# Mutations in a minibinder against a Bacteroidales polymer-forming cytoskeletal protein

The target is a polymer-forming cytoskeletal protein from Bacteroidales, possibly a single domain of it. Its binding site consists of a β-strand near the C-terminus and the loop leading into it.

Target sequence: MKIMSKSRETTPYTTSGTHNILASGTQLKGDISSEEDFRIDGAIEGNIQCRGKIIVGQSGCVIGNINCSNIDLFGKVKGNIICSENIVLKASSLLTGEIKTRTIEIEPGANFEGTCSMLNNSATGSLDE

Starting binder, 81 residues: GRRVSAFAFLAPPNGGVPLMQISMTEDPGVRMRLDIYRDANGEVRMEAEAELLVDSPEARRAAREFYRQARRWYRQLKAAQ

Predicted structure:
């Protein structure tokens, strides 16, 4: 008769939608490298290299340098950011340092002290909207 | 040596409640400063300044756009009070 051997190896594990989270209350000193998006709700002192998007949550704090494609800042960063695409400073955020990015968006209530240099000669009027 | 001053964001210049503070230099050569705060009487105030480090059409345009954007932020923050 027909003999069919089926192996069900489709037991992939998906426990949550976010793969890389530093939880609130966690402190990390060191360098981080990630190919996936990274959410920071705790404290990091060190350098962060991310190919994806970084979200620094309202309780998140980074002291050091960040290299990423996009960053949404709700919390605090002290250091330099090199961002290949876009930086968004959300209300109540605090950024001090030097930024190099293609575009920057600053929401009402954001706080920034430092220097902003545009990559690839983007339009200087990108502060509005 | 150099300190990155978060201290400029702790105390508003006039003793009020800070709502938004910007102090940055944008290439090509504009230095911009913005303080939006609520004073002791509950009034929302704004102090904005754009200084041309290089006098060019691009820098003048950036300064004008900064003042326009600062007024939009002021209105949004005032309305949110």
């Amino acid at each position: 008769m027909k003999i069919m051997s089926k192996s069900r190896e489709t037991t992939p594990y998906t426990t949550s939608g976010t793969h890389n989270i530093l939880a609130s209350g966690t402190q990390l000193k060191g360098d981080i490298s990630s190919e996936e998006d990274f959410r920071i709700d705790g404290a990091i002192e060190g350098n962060i290299q991310c190919r994806g998007k970084i979200i620094v949550g309202q309780s998140g704090c980074v002291i050091g340098n960040i290299n990423c494609s996009n960053i949404d800042l709700f919390g605090k960063v002290k250091g330099n950011i090199i961002c290949s695409e876009n930086i968004v400073l959300k209300a109540s955020s605090l950024l001090t340092g030097e930024i190099k990015t293609r575009t920057i968006e600053i929401e009402p209530g954001a706080n920034f002290e430092g220097t902003c240099s545009m990559l690839n000669n983007s339009a200087t009027g990108s502060l509005d909207e | 040596g150099r300190r990155v001053s978060a201290f400029a964001f702790l105390a508003p210049p006039n003793g009020g409640v800070p709502l938004m503070q910007i102090s940055m230099t944008e290439d090509p050569g504009v230095r911009m400063r913005l303080d939006i705060y609520r004073d002791a009487n509950g009034e929302v105030r704004m102090e904005a300044e754009a200084e041309l480090l290089v006098d060019s059409p691009e820098a003048r345009r950036a300064a004008r756009e900064f003042y326009r954007q600062a007024r939009r932020w002021y209105r949004q923050l005032k309305a949110a009070q």

In the starting design, the binder's first strand pairs with the target's: Gln21, Ser23, Thr25 and the loop residue Asp27 form backbone hydrogen bonds along target Phe112, Gly114 and Cys116. Trp73, Gln76 and Leu77 of the binder's helix rest against target Pro108.

All structures and outcomes here are predictions, with no affinity measurements behind them. Each variant is compared with the working design, the best one up to that point.

## I22R

Arginine in place of Ile22, in the binder's first strand, ranks lower. Isoleucine lies against target Asn111 and Phe112, whereas the variant cannot be placed reliably on the target. A charge is probably unwelcome beside the phenyl ring, and Ile22 stays.

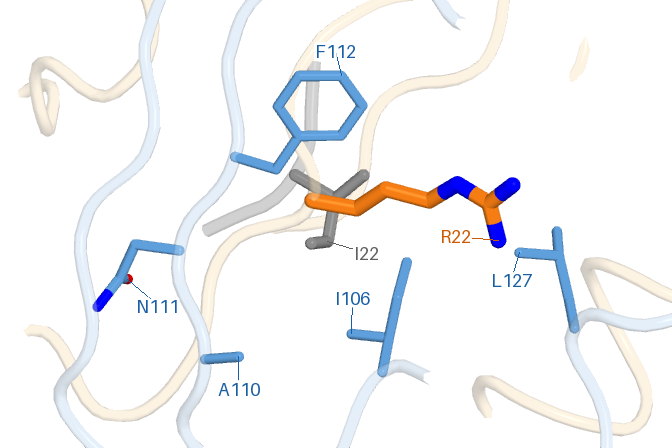
I22R laid onto the earlier pose, with the old side chain gray, the new one orange, and target Ile106, Ala110, Asn111, Phe112 and Leu127 blue. In every panel, a dashed line is a polar contact in that particular model; the text follows the consensus of the predictions, so the two can differ.

## F9R

This mutation in a binder loop also ranks lower. Phe9 contacts target Leu94, Asn111, Phe112 and Glu113; with arginine, the binding mode becomes uncertain. A long, charged side chain may suit this partly nonpolar patch poorly, despite the nearby glutamate.

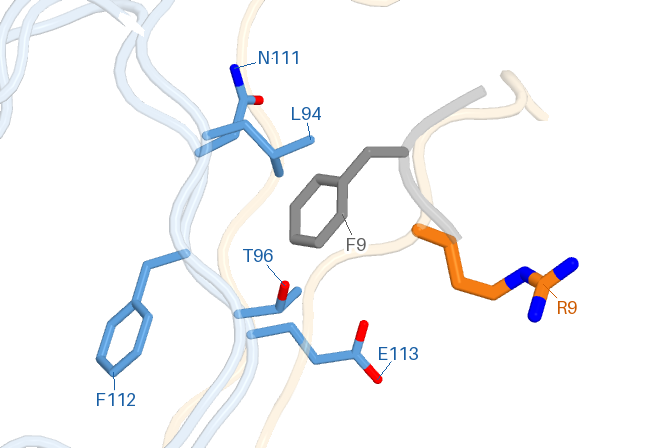
F9R overlaid on the earlier pose, with target Leu94, Thr96, Asn111, Phe112 and Glu113.

## P28T

With threonine at binder loop position 28, the variant ranks higher and becomes the working design. Neither residue touches the target consistently, so contacts do not explain the gain. Removing proline's constraint might let the backbone relax just beyond the paired strand.

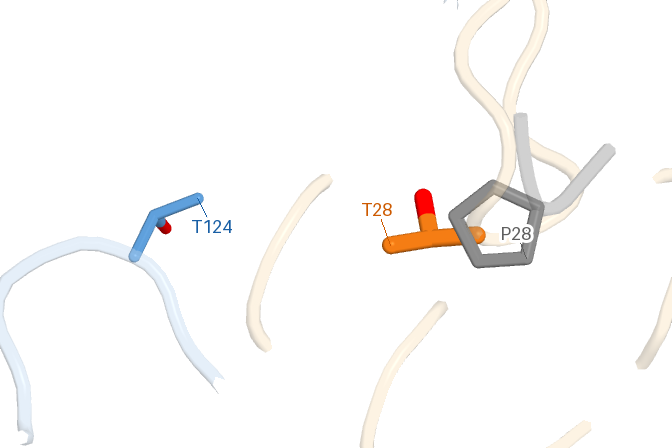
P28T, shown with target Thr124.

## Q76Y

Tyrosine at position 76 of the binder's helix ranks about the same, and glutamine is retained. Both side chains lean on target Pro108. The variant also recovers contacts seen at the start, binder Ile22 with target Asn111 and binder Asp27 with target Cys116, to no clear advantage.

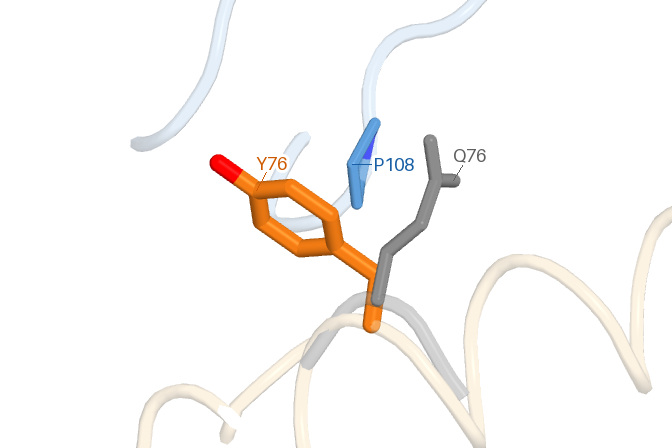
Q76Y beside target Pro108.

## L19A

Shortening Leu19, in the binder's first strand, to alanine ranks far lower. Leucine only grazes target Gly109 and Asn111, yet without it no dependable complex is predicted. Such light contacts cannot explain the drop; leucine may instead support the binder's own fold.

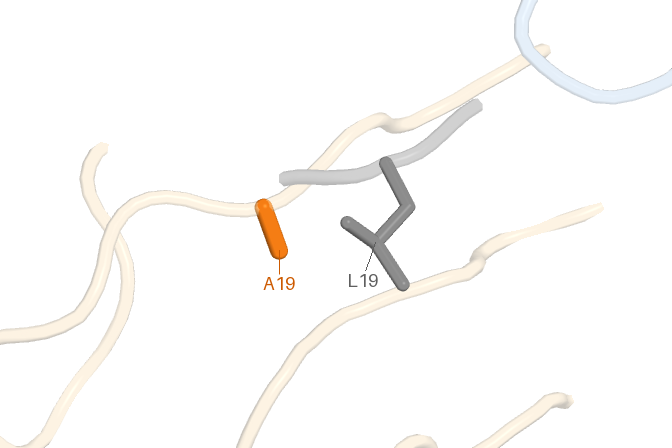
L19A on the earlier pose, with no target residue close enough to draw.

## F9W

Enlarging binder Phe9 to tryptophan ranks lower. In the working design, phenylalanine now only brushes target Glu113. Tryptophan finds no lasting contact and the binder shifts, suggesting that the larger ring is hard to accommodate.

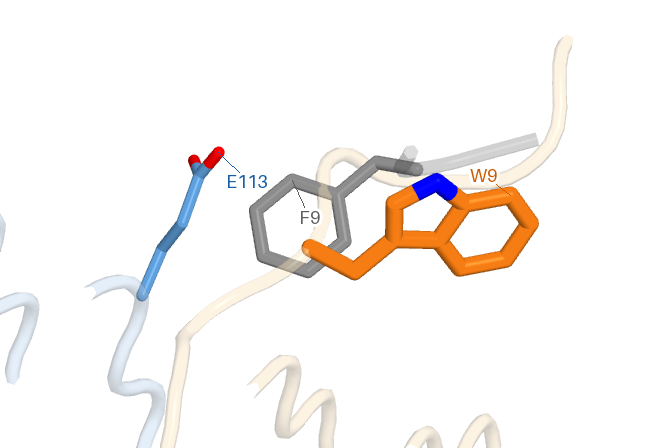
F9W, shown with target Glu113.

## L19S

The variant with serine at binder position 19 ranks far lower. Leucine's faint contacts with target Gly109 and Asn111 give way to an uncertain placement of the whole binder. Like alanine, serine lacks the nonpolar bulk that may hold this strand in position.

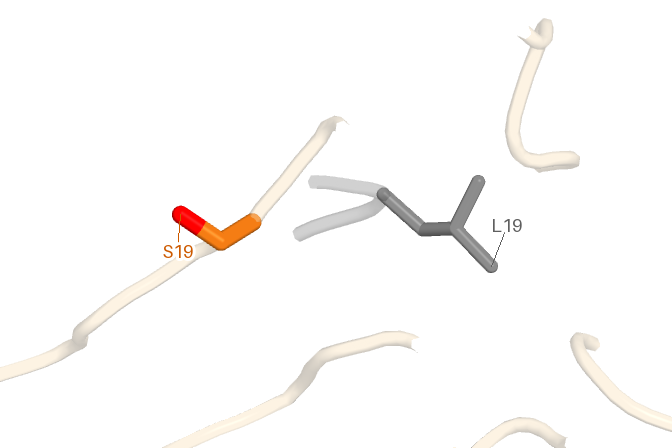
L19S on the earlier pose, with no target residue in drawing range.

## S23R

Arginine at position 23 of the binder's strand ranks higher and is carried forward. It keeps serine's backbone hydrogen bonds to target Phe112 and Gly114 and adds packing against Glu113, whose negative charge plausibly suits it.

The binder also shifts: its Phe7 meets target Lys78, while its Met24 and Asp27 engage target Cys116 through packing and a backbone hydrogen bond, respectively. These contacts may contribute to the gain.

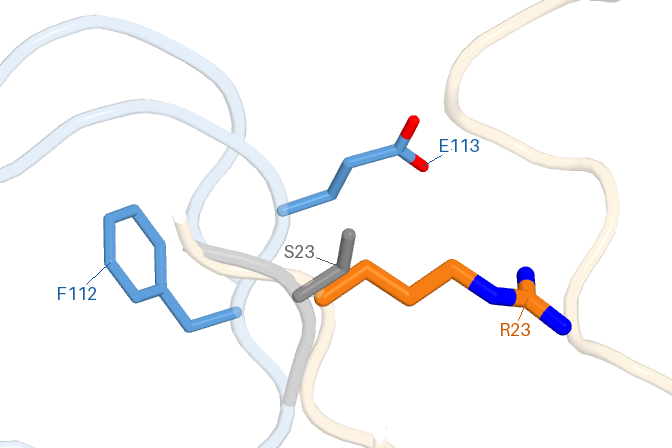
S23R with target Phe112 and Glu113.

## L19R

Exchanging binder Leu19 for arginine ranks far lower. Leucine makes only marginal contact with target Gly109, and the variant has no well-defined bound position. A long side chain does no better than the short ones, which points to leucine's shape and hydrophobicity.

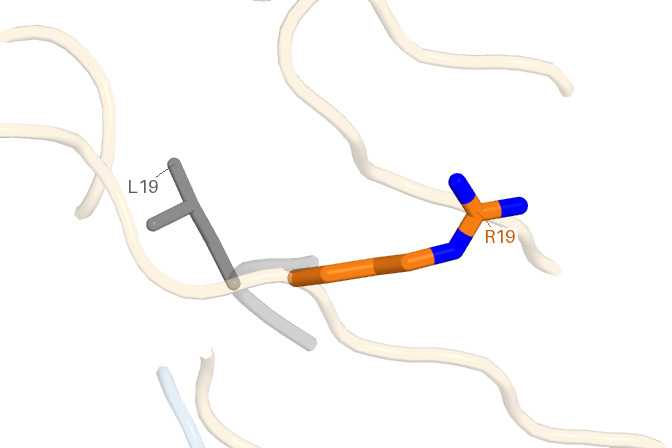
L19R on the earlier pose, with no target residue near enough to show.

## I22N

Asparagine at binder position 22 ranks far lower. Isoleucine sits against target Phe112, while the variant yields no convincing arrangement of the two chains. The residues are similar in size, so the polar amide or the loss of β-branching is the likely cause.

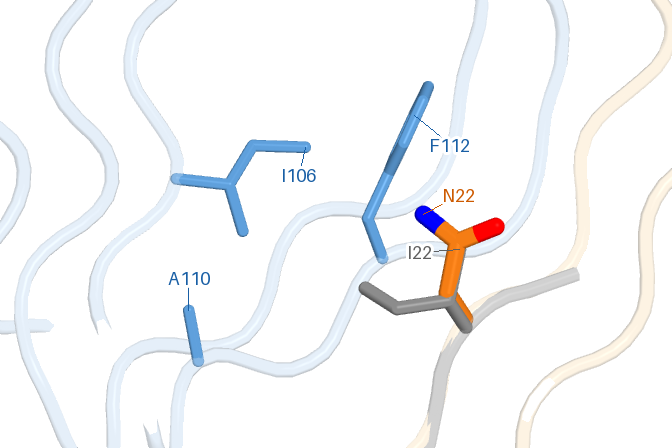
I22N overlaid on the earlier pose, with target Ile106, Ala110 and Phe112.

## R23Y

Tyrosine at binder position 23 ranks roughly level with arginine, which stays. It preserves the backbone bonds to target Phe112 and Gly114 and the packing against Glu113, and binder Ile22 regains contact with target Asn111. Reaching Glu113 therefore seems to matter more than carrying a positive charge.

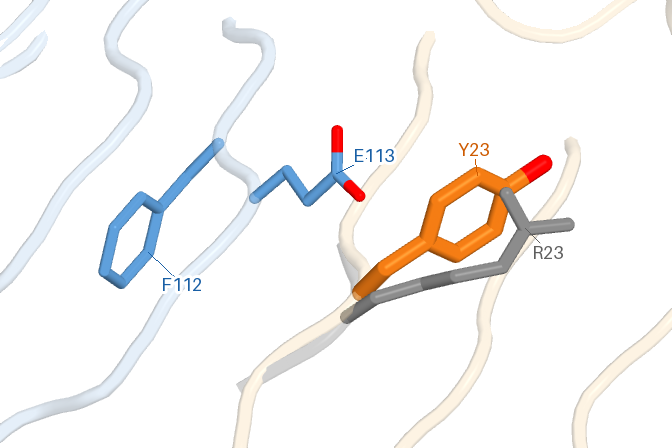
R23Y with target Phe112 and Glu113.

## I22F

Replacing binder Ile22 with phenylalanine ranks lower. The ring keeps the contact with target Phe112 and also reaches Ile106, but the binder moves. Hydrophobicity alone appears insufficient, perhaps because the extra bulk disturbs the fit of the strands.

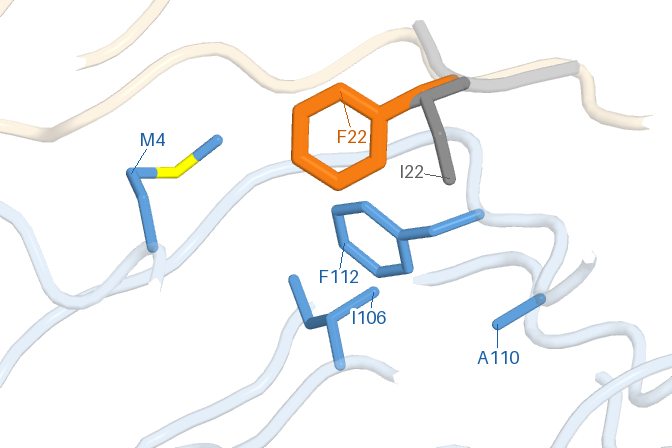
I22F among target Met4, Ile106, Ala110 and Phe112.

## E26M

Methionine at position 26 of the binder's strand ranks higher and joins the working design. Glutamate scarcely reaches target Cys116, whereas methionine settles against both Cys116 and Met118. A flexible, nonpolar chain probably matches these sulfur-containing residues better than a carboxylate that prefers water.

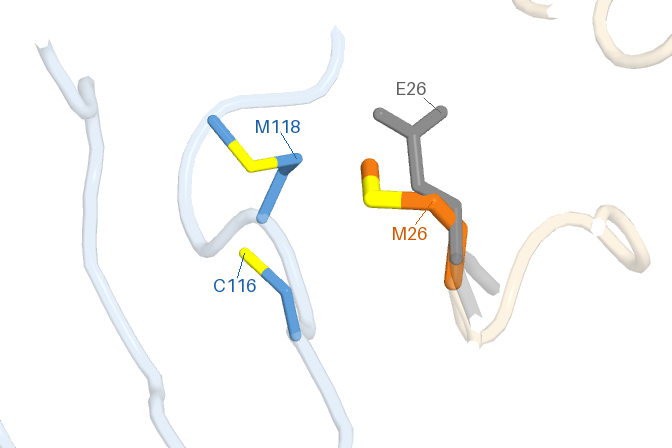
E26M beside target Cys116 and Met118.

## I22A

Trimming binder Ile22 to alanine ranks far lower. Isoleucine rests against target Asn111 in this working design, while alanine merely skims Phe112. A methyl group likely leaves space unfilled, and alanine also favors strand geometry less than isoleucine does.

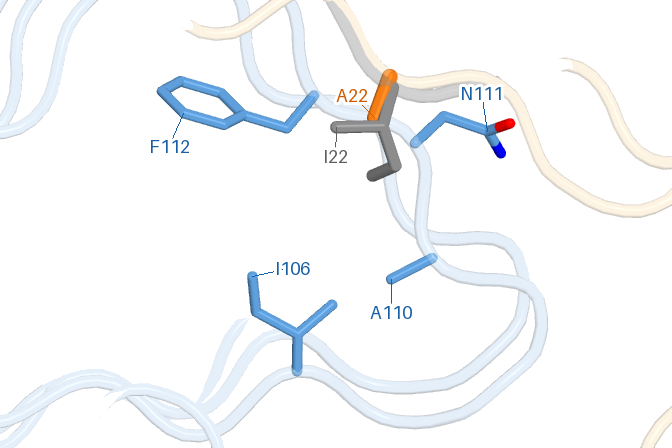
I22A with target Ile106, Ala110, Asn111 and Phe112.

## D27Y

The variant with tyrosine at binder loop position 27 ranks lower. The backbone bond to target Cys116 and packing against Ser117 persist, but aspartate's hydrogen bond to Ser117 is traded for one to target Glu98. Binder Phe7 also loses contact with target Ile63. The new bond apparently does not repay these losses.

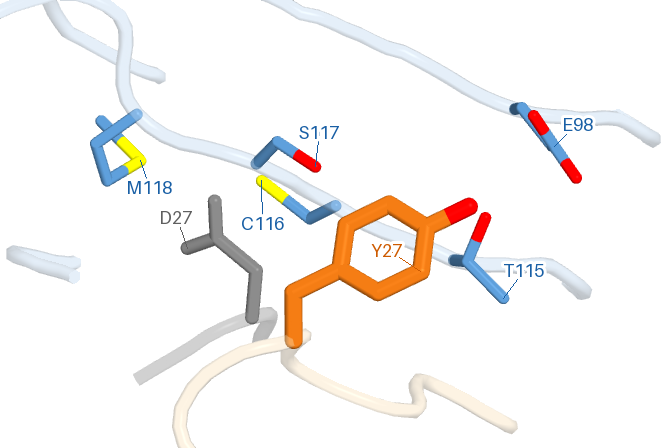
D27Y with target Glu98, Thr115, Cys116, Ser117 and Met118.

## F9G

Glycine at binder position 9 ranks higher and is kept. Phenylalanine's contact with target Asn111 disappears with nothing steady in its place, and binder Phe7 loses contact with target Cys61, so the contacts do not account for the gain. Given the arginine and tryptophan results, this loop may benefit from less bulk or more backbone freedom.

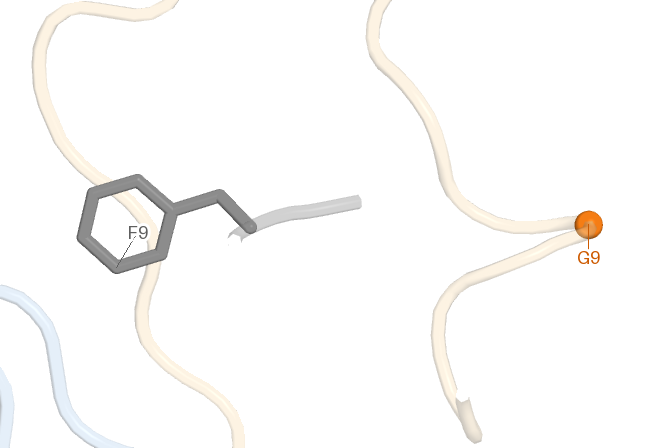
F9G with the old binder laid onto the new pose and no target residue close enough to draw.

## L77K

Lysine at position 77 of the binder's helix ranks far lower, so leucine remains. Both contact target Pro108, and binder Ile22 even gains contact with target Ile106, leaving no obvious explanation in the contacts. The cost may come from placing a charge against the nonpolar proline ring or near the binder's core.

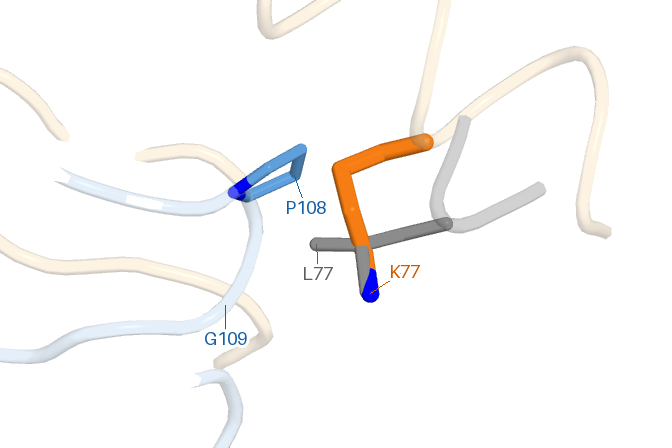
L77K beside target Pro108 and Gly109.

## The resulting design

The best design combines F9G, S23R, E26M and P28T. It ranks far higher than the start, and its interface is predicted with confidence.

Its sequence: GRRVSAFAGLAPPNGGVPLMQIRMTMDTGVRMRLDIYRDANGEVRMEAEAELLVDSPEARRAAREFYRQARRWYRQLKAAQ

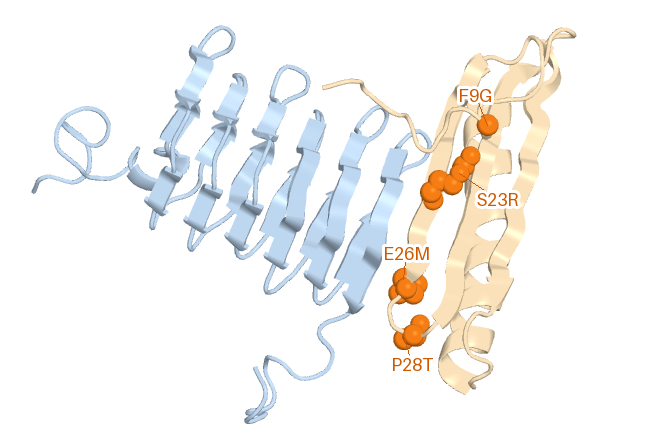
The whole complex, with the target pale blue, the binder pale orange and the side chains that differ from the start as orange spheres.

## What this target wants from a binder

The predictions favor a binder strand whose backbone, at positions 21, 23, 25 and the adjoining 27, pairs with target Phe112, Gly114 and Cys116. Along it, they favor isoleucine at 22 against target Asn111 and Phe112, a side chain at 23 that reaches target Glu113 (arginine or tyrosine), and methionine at 26 against target Cys116 and Met118.

Binder Met20, Trp73, Gln76 and Leu77 cover target Pro108, with Trp73 also hydrogen bonding to the backbone of target Ile106. Position 76 tolerates tyrosine, while 20 and 73 are untested. Elsewhere in the binder, predicted binding is best with leucine at 19, despite its slight contact, and with glycine at 9, aspartate at 27 and threonine at 28.

The predictions disfavor small, polar, charged or aromatic replacements at binder position 22, small or charged ones at 19, lysine at 77, tyrosine at 27, and arginine or tryptophan at 9.